Mutating a minibinder against a Sorangium DjlA domain protein

The target was the co-chaperone DjlA N-terminal domain-containing protein from Sorangium.

Target sequence: MTDETQLSFPHLEISKLEAMVEIMFLAAYADGSVNEAERDELAGHVAAMSVGRIGADVVETLIAIIERSVREEGRRGRFAALRARLPDVRMREAAIELAVRLVAADGVIHESEHALLVEAAEALEVPIAFKGRVAPGSAR

Starting binder sequence: MSLAERLFLRLLSIIERLRAGDEEARRELVDFYRAVWKAKKGDPAARYLVQRAYEEMEKVYGPEVAERLFARIRQ

The predicted pose of the binder on its target:
Amino acid sequence: MTDETQLSFPHLEISKLEAMVEIMFLAAYADGSVNEAERDELAGHVAAMSVGRIGADVVETLIAIIERSVREEGRRGRFAALRARLPDVRMREAAIELAVRLVAADGVIHESEHALLVEAAEALEVPIAFKGRVAPGSAR
Amino acid sequence: MSLAERLFLRLLSIIERLRAGDEEARRELVDFYRAVWKAKKGDPAARYLVQRAYEEMEKVYGPEVAERLFARIRQ
Repeated sequence: MTDETQLSFPHLEISKLEAMVEIMFLAAYADGSVNEAERDELAGHVAAMSVGRIGADVVETLIAIIERSVREEGRRGRFAALRARLPDVRMREAAIELAVRLVAADGVIHESEHALLVEAAEALEVPIAFKGRVAPGSAR
Repeated sequence: MSLAERLFLRLLSIIERLRAGDEEARRELVDFYRAVWKAKKGDPAARYLVQRAYEEMEKVYGPEVAERLFARIRQ
């Protein structure tokens, strides 16, 4: 059994929860690899961390808006905007940890997922503290 | 583009102009809230938009003003 601290934010303002969702999305998914199962998985994690304040229908809307923003501004531009929207490093750390939990549900981080997490952590000026290794034979 | 996506983008546009000091945006935010509130009928997307609009009004004008404006709409 994994012993994980529950990360939930019942009092965080909605605009900051939205920024955390975008971090989770960008850190967990490359541009060309989002499917319905991944969207459902993200929605579950978002509902838990927001204590139900951001439900599955809202997540679908947020994903569409995020995808548009990335197309228009690029990933680097979006990370810069997110860094500004979440000036509290503790919130950026929490969003990265939530992204780690999203991609490493079985405790294994794939090589491509690790690269995305590192990119996101560096862009958001968050210490890289996750200990995952690339697992052979778990490639996407 | 879905109705929910169009409404959310509209709200974000209103919020951006409100933060830039556009007086018309204040009226547009109240009108947006009123329209969505009247149509919500348990729709999760509508409830989210109402909450998001309220939060922004509270940030711009403070909790007392926001509550007075939105309480009158909810009557």

All structures and binding outcomes described here were computed, not measured.

1. The first design put leucine in place of Phe8, alanine in place of Pro44 and methionine in place of Gln51. Its predicted binding was on par with that of the parent sequence (the best binder so far, here the starting one). On the binder's first helix, Phe8 had rested against target Glu18, Thr61, Leu62 and Ile65, while leucine kept only Thr61 and Ile65. Positions 44 and 51 stayed peripheral, and binder Glu55 gained a hydrogen bond to target Ser15, perhaps compensating. The mutations were not kept.

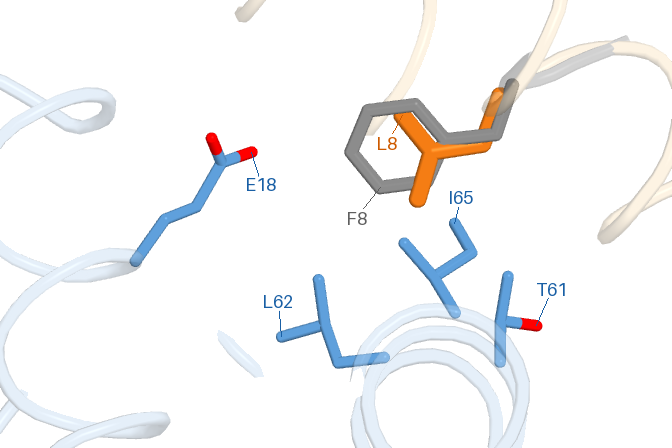
Leucine (orange) in place of Phe8 (gray), with target Glu18, Thr61, Leu62 and Ile65 (blue). The close-ups each come from a single predicted structure, whose polar contacts are dashed; the text goes by what most predictions agree on, which may be fewer bonds.

2. With glutamine in place of Arg27 and histidine in place of Tyr48, the binder was predicted to bind far less tightly than the parent sequence. No reliable complex emerged. Arg27 had made no lasting target contact, but Tyr48, on the third helix, had lain against target Ile14 and Val58 and hydrogen-bonded to Glu18. Histidine was probably too short to do both jobs.

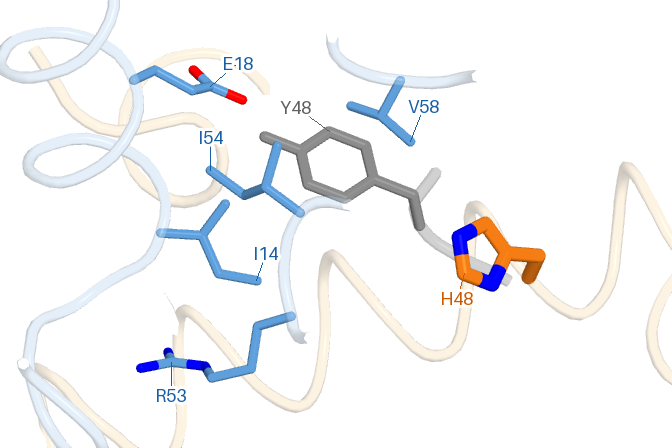
Histidine in place of Tyr48, overlaid on the parent pose, with target Ile14, Glu18 and Val58.

3. The model said that isoleucine in place of Phe8 and histidine in place of Tyr48 greatly weakened the interface. It could not place the binder with confidence. Both original rings had met target Glu18 and hydrophobic side chains, so either loss could have mattered, although His48 was shared with the previous design.

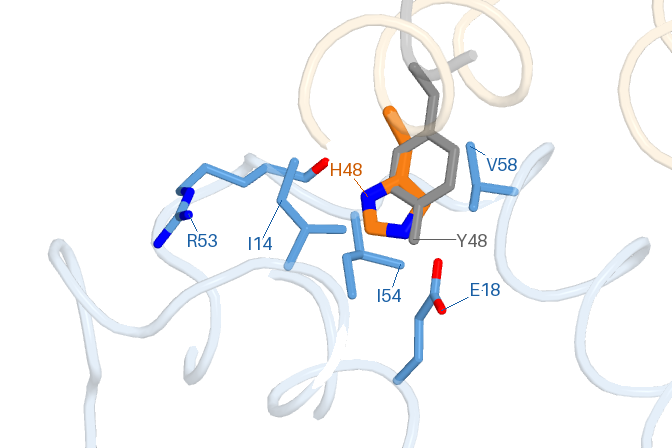
Histidine in place of Tyr48, overlaid on the parent pose, near target Ile14, Glu18 and Ile54.

4. Next assessed was tyrosine in place of Glu5 with glutamine in place of Tyr48, and predicted binding was far weaker than that of the parent sequence. The binding arrangement was uncertain. Binder Glu5 had touched target Thr61 and Ala64, where tyrosine added bulk. Glutamine can form hydrogen bonds, but presumably could not replace a ring against target Ile14 and Val58.

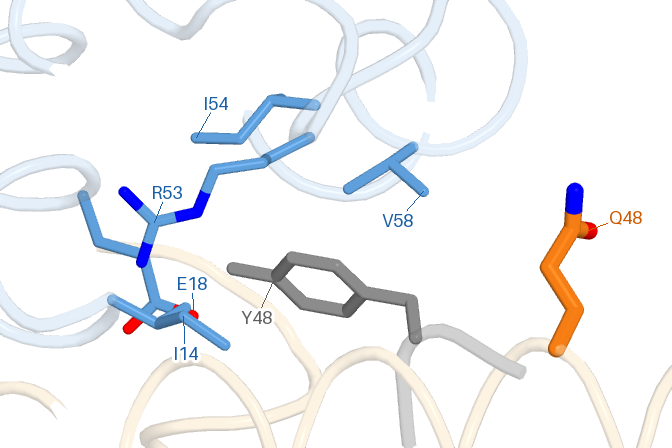
Glutamine in place of Tyr48, overlaid on the parent pose, with target Ile14, Glu18 and Val58.

5. A design with tyrosine in place of Phe8 and threonine in place of Glu55 was expected to bind much less tightly. It had no dependable pose. Glu55, on the binder's third helix, had hydrogen-bonded to the backbone of target Ile14 and Ser15, which threonine might not reach. Tyrosine may also have forced a hydroxyl into the hydrophobic patch at target Leu62 and Ile65.

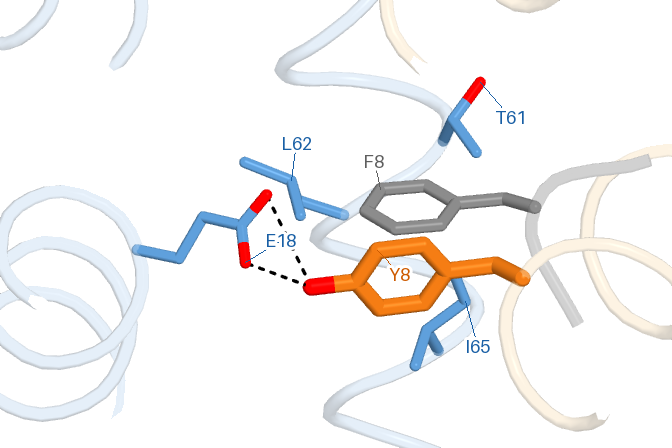
Tyrosine in place of Phe8, with target Glu18, Thr61, Leu62 and Ile65.

6. In the model, isoleucine in place of Leu9 and lysine in place of Arg52 sharply weakened the interface. The complex was left unresolved. Binder Leu9 had leaned on target Ile65 and Arg68, while Arg52 had covered target Ile14 and Ser15 and formed a salt bridge with Glu18. Hydrophobicity and charge were preserved, suggesting that shape mattered at one or both positions.

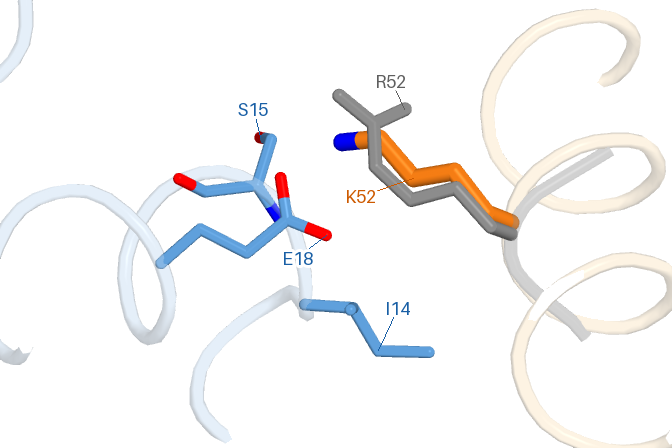
Lysine in place of Arg52, overlaid on the parent pose, with target Ile14, Ser15 and Glu18.

7. This design carried leucine in place of Gln51, methionine in place of Glu55 and isoleucine in place of Lys59, and its computed binding was far weaker. No convincing pose was found. Gln51 had only grazed target Ile14. The likelier costs were the hydrogen bonds from Glu55 to the target backbone and the salt bridge from Lys59 to target Glu13, which nonpolar side chains could not reproduce.

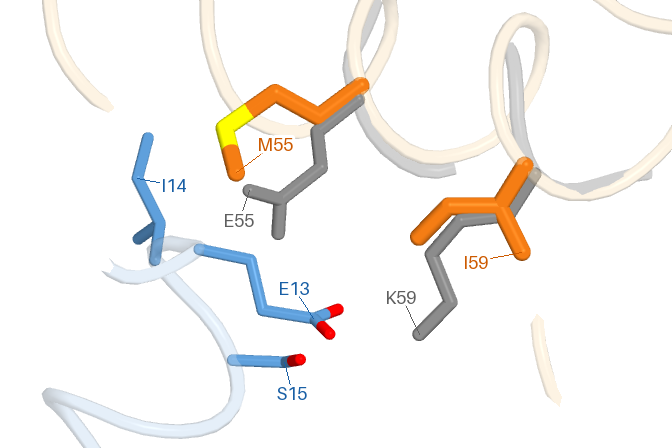
Methionine and isoleucine in place of Glu55 and Lys59, overlaid on the parent pose, with target Glu13, Ile14 and Ser15.

8. With leucine in place of Arg52 and isoleucine in place of Lys59, the binder was predicted to hold the target far less tightly. Its placement was unclear. The mutations removed the salt-bridge partners of target Glu18 and Glu13, suggesting that this acidic surface needed more than hydrophobic contact. The starting binder remained the parent sequence.

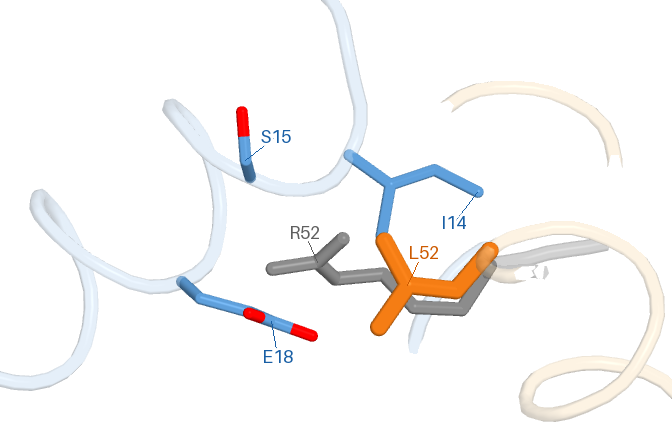
Leucine in place of Arg52, overlaid on the parent pose, with target Ile14, Ser15 and Glu18.

9. The model said that proline in place of Glu23, alanine in place of Glu24 and valine in place of Ala45 greatly strengthened the interface. Ala45, on the third helix, had made no stable contact, whereas valine reached target Asp57 and Val58, plausibly filling a gap. Binder Glu55 stopped packing against target Glu13. Positions 23, in a loop, and 24, on the second helix, stayed off the interface but may have contributed through the fold or overall charge. All three mutations entered the parent sequence.

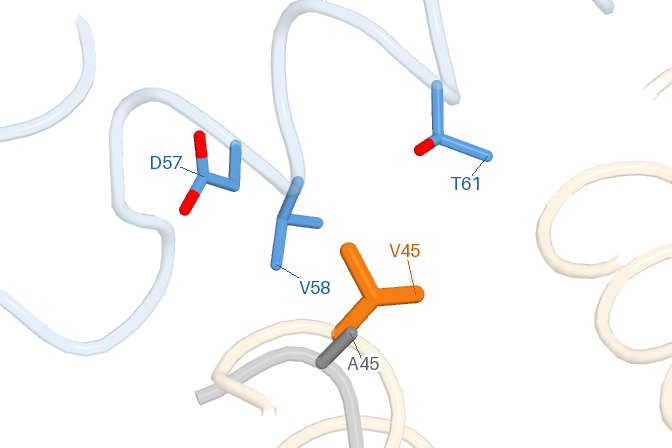
Valine in place of Ala45, with target Asp57, Val58 and Thr61.

10. Arginine in place of Pro44 and tryptophan in place of Val45 were assessed together, and predicted binding was far weaker than that of the parent sequence. Arginine exchanged proline's packing against target Asp57 for a salt bridge, but tryptophan only brushed target Asp57 and Val58, and the binder shifted. The large ring probably did not fit where valine had.

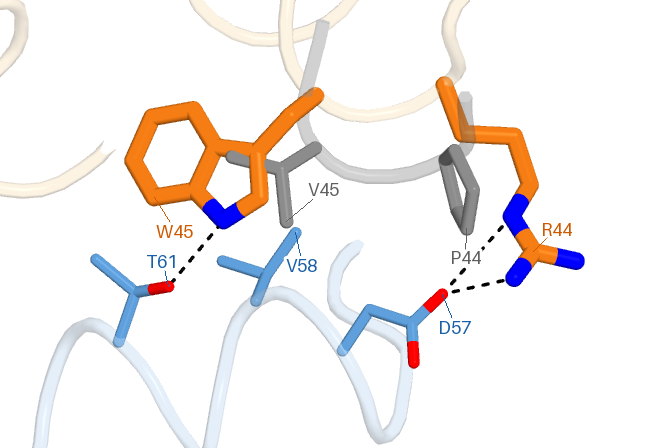
Tryptophan and arginine in place of Val45 and Pro44, with target Asp57, Val58 and Thr61.

11. A design with aspartate in place of Glu5 and leucine in place of Tyr48 was expected to bind less tightly. It docked differently. Position 5 left target Ala64 for a salt bridge with target Arg78, close to the like charges of Glu22 and Glu73. Leu48 merely skimmed target Thr61 and Ala64. Losing tyrosine's packing and hydrogen bond may have released the original orientation.

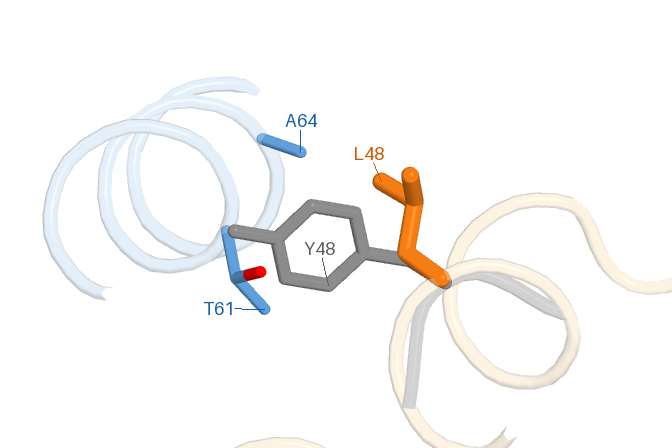
Leucine in place of Tyr48, with the parent overlaid on the new pose, near target Thr61 and Ala64.

12. In the model, leucine in place of Val36, histidine in place of Tyr48 and leucine in place of Gln51 severely weakened the interface. No trustworthy complex resulted. Of these residues, only Tyr48 had steadily engaged the target, at Ile14, Glu18, Ile54 and Val58, making its loss the likeliest cause.

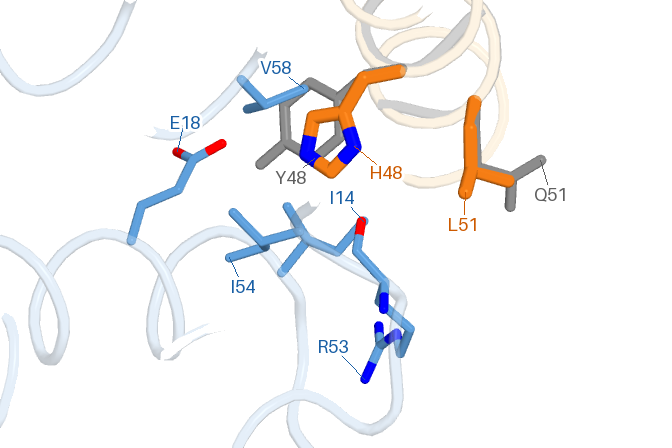
Histidine and leucine in place of Tyr48 and Gln51, overlaid on the parent pose, with target Ile14, Glu18 and Val58.

13. This design had serine in place of Ala4, tyrosine in place of Phe8 and alanine in place of Val45, and its computed binding was far weaker. Its pose was uncertain. Ala4 had scarcely met target Thr61. Restoring Ala45 presumably gave up the packing against target Asp57 and Val58, while the Tyr8 hydroxyl may have added a penalty, as suspected in design 5.

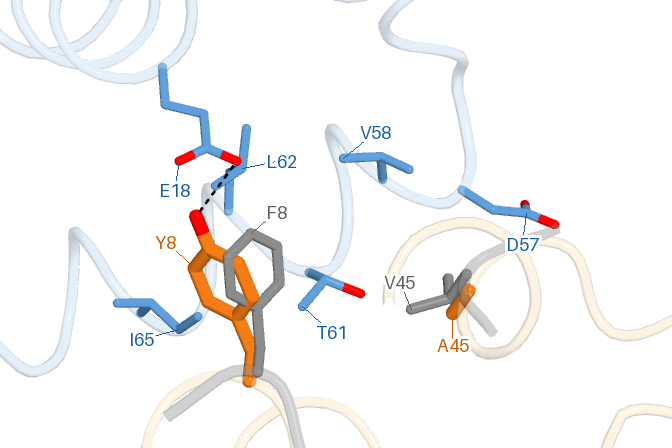
Tyrosine and alanine in place of Phe8 and Val45, with target Asp57, Val58, Leu62 and Ile65.

14. With glutamine in place of Glu5, valine in place of Tyr48 and serine in place of Arg52, the binder was predicted to bind far less tightly. It could not be reliably positioned. Glu5 had touched target Ala64, but the greater loss was probably the hydrogen bond and salt bridge that Tyr48 and Arg52 had offered target Glu18.

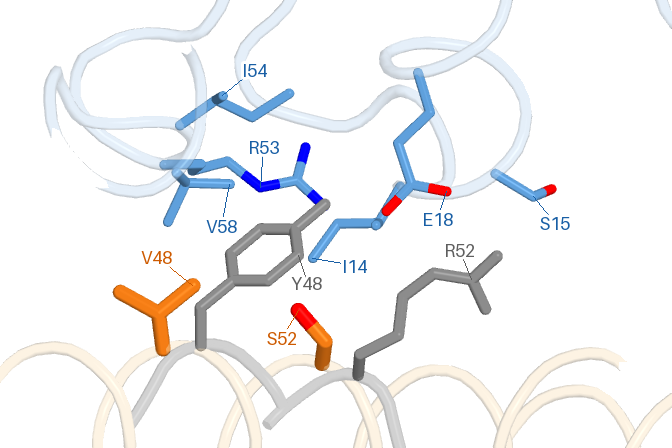
Valine and serine in place of Tyr48 and Arg52, overlaid on the parent pose, with target Ile14, Ser15 and Glu18.

15. The model said that glutamate in place of Ala35 and leucine in place of Gln51 strengthened the interface. Glu35, on the second helix, made no persistent target contact, and Leu51 gained just a glancing one with target Ile14. Binder Leu9 regained target Arg68, and binder Glu55 again lay against target Glu13 despite their like charges. These small changes did not clearly explain the gain. Both mutations joined the parent sequence.

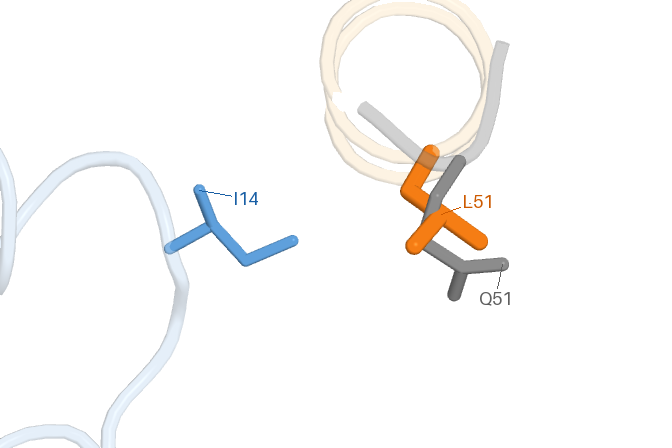
Leucine in place of Gln51, with target Ile14.

16. Isoleucine in place of Phe8, aspartate in place of Leu12 and leucine in place of Val36 were assessed next, and predicted binding was far weaker. Ile8 lost target Glu18 and Leu62, and Leu36 stayed off the interface. Binder Ala4 and Glu5 gained packing, while Leu9 lost target Arg68. Leu8 had shed the same contacts as Ile8 without evident cost in design 1, so suspicion fell on Asp12, which replaced a light hydrophobic touch with a negative charge beside target Glu18.

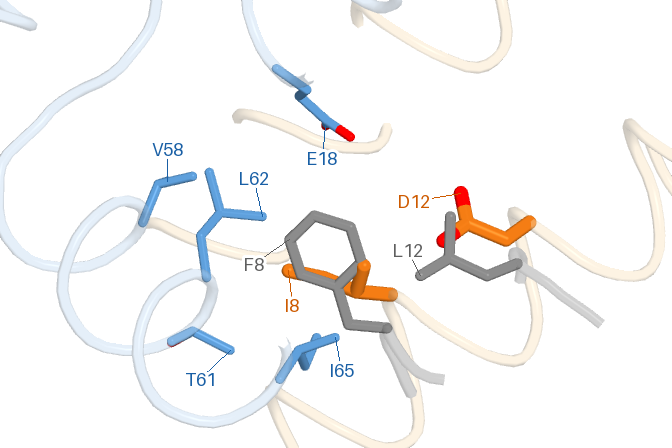
Isoleucine and aspartate in place of Phe8 and Leu12, with target Glu18, Leu62 and Ile65.

17. A design with isoleucine in place of Val30 and histidine in place of Tyr48 was expected to bind much less tightly. Position 30 made no steady target contact before or after. The binder took a different pose, with His48 against target Glu60 and Thr61, again suggesting that tyrosine had anchored it at target Ile14 and Glu18.

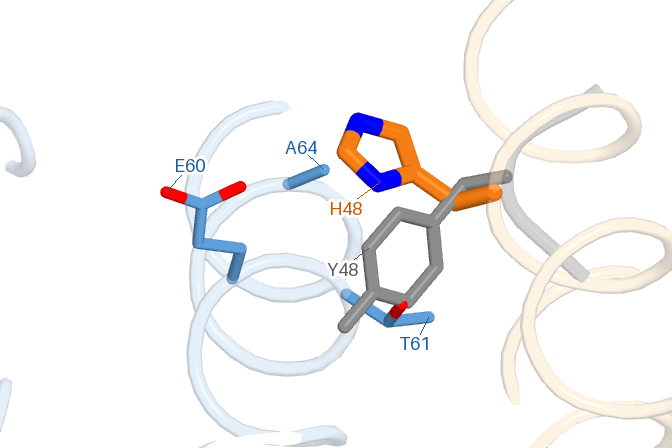
Histidine in place of Tyr48, with the parent overlaid on the new pose, near target Glu60, Thr61 and Ala64.

18. In the model, isoleucine in place of both Glu5 and Phe8, with phenylalanine in place of Tyr48, greatly weakened the interface. No reliable pose remained. Phe48 kept a ring but lacked the hydroxyl that had bonded to target Glu18. That loss may have mattered, but could not be separated from the changes facing target Ala64 and Leu62.

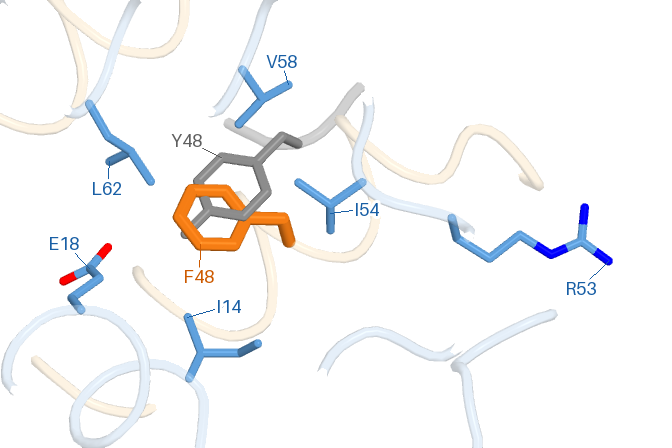
Phenylalanine in place of Tyr48, with target Ile14, Glu18, Ile54 and Val58.

Design 15 was the best overall, carrying Pro23, Ala24, Glu35, Val45 and Leu51. Its interface was modelled with confidence, and its predicted binding was far stronger than the starting binder's.

Final binder sequence: MSLAERLFLRLLSIIERLRAGDPAARRELVDFYREVWKAKKGDPVARYLVLRAYEEMEKVYGPEVAERLFARIRQ

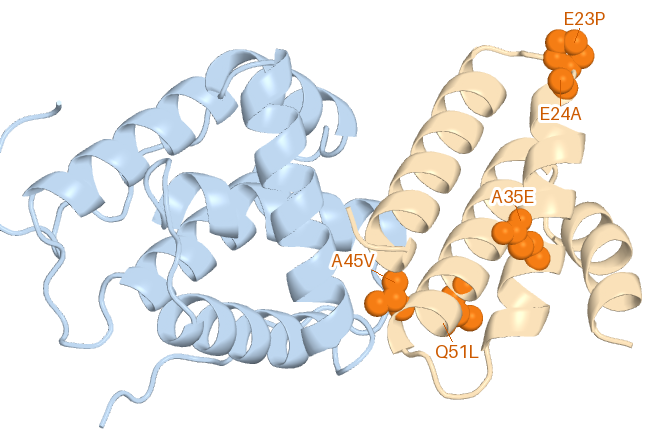
The final complex, with the target pale blue, the binder pale orange and the mutated side chains as orange spheres.

The predictions favored a binder whose third helix combined packing with polar bonds: tyrosine at 48 against target Ile14, Ile54 and Val58 and bonded to Glu18, arginine at 52 paired with that same glutamate, glutamate at 55 reaching the backbone of target Ile14 and Ser15, and lysine at 59 paired with target Glu13. They also favored a compact hydrophobic valine at 45 against target Asp57 and Val58. On the first helix, hydrophobic Phe8 and Leu9 covered the patch around target Ile65, with leucine apparently tolerated at 8. The predictions argued against replacing Tyr48, removing the salt bridges, or placing tyrosine at 8, an acid at 12 or a bulky ring at 45. Because every design combined mutations, each of these preferences remained an inference.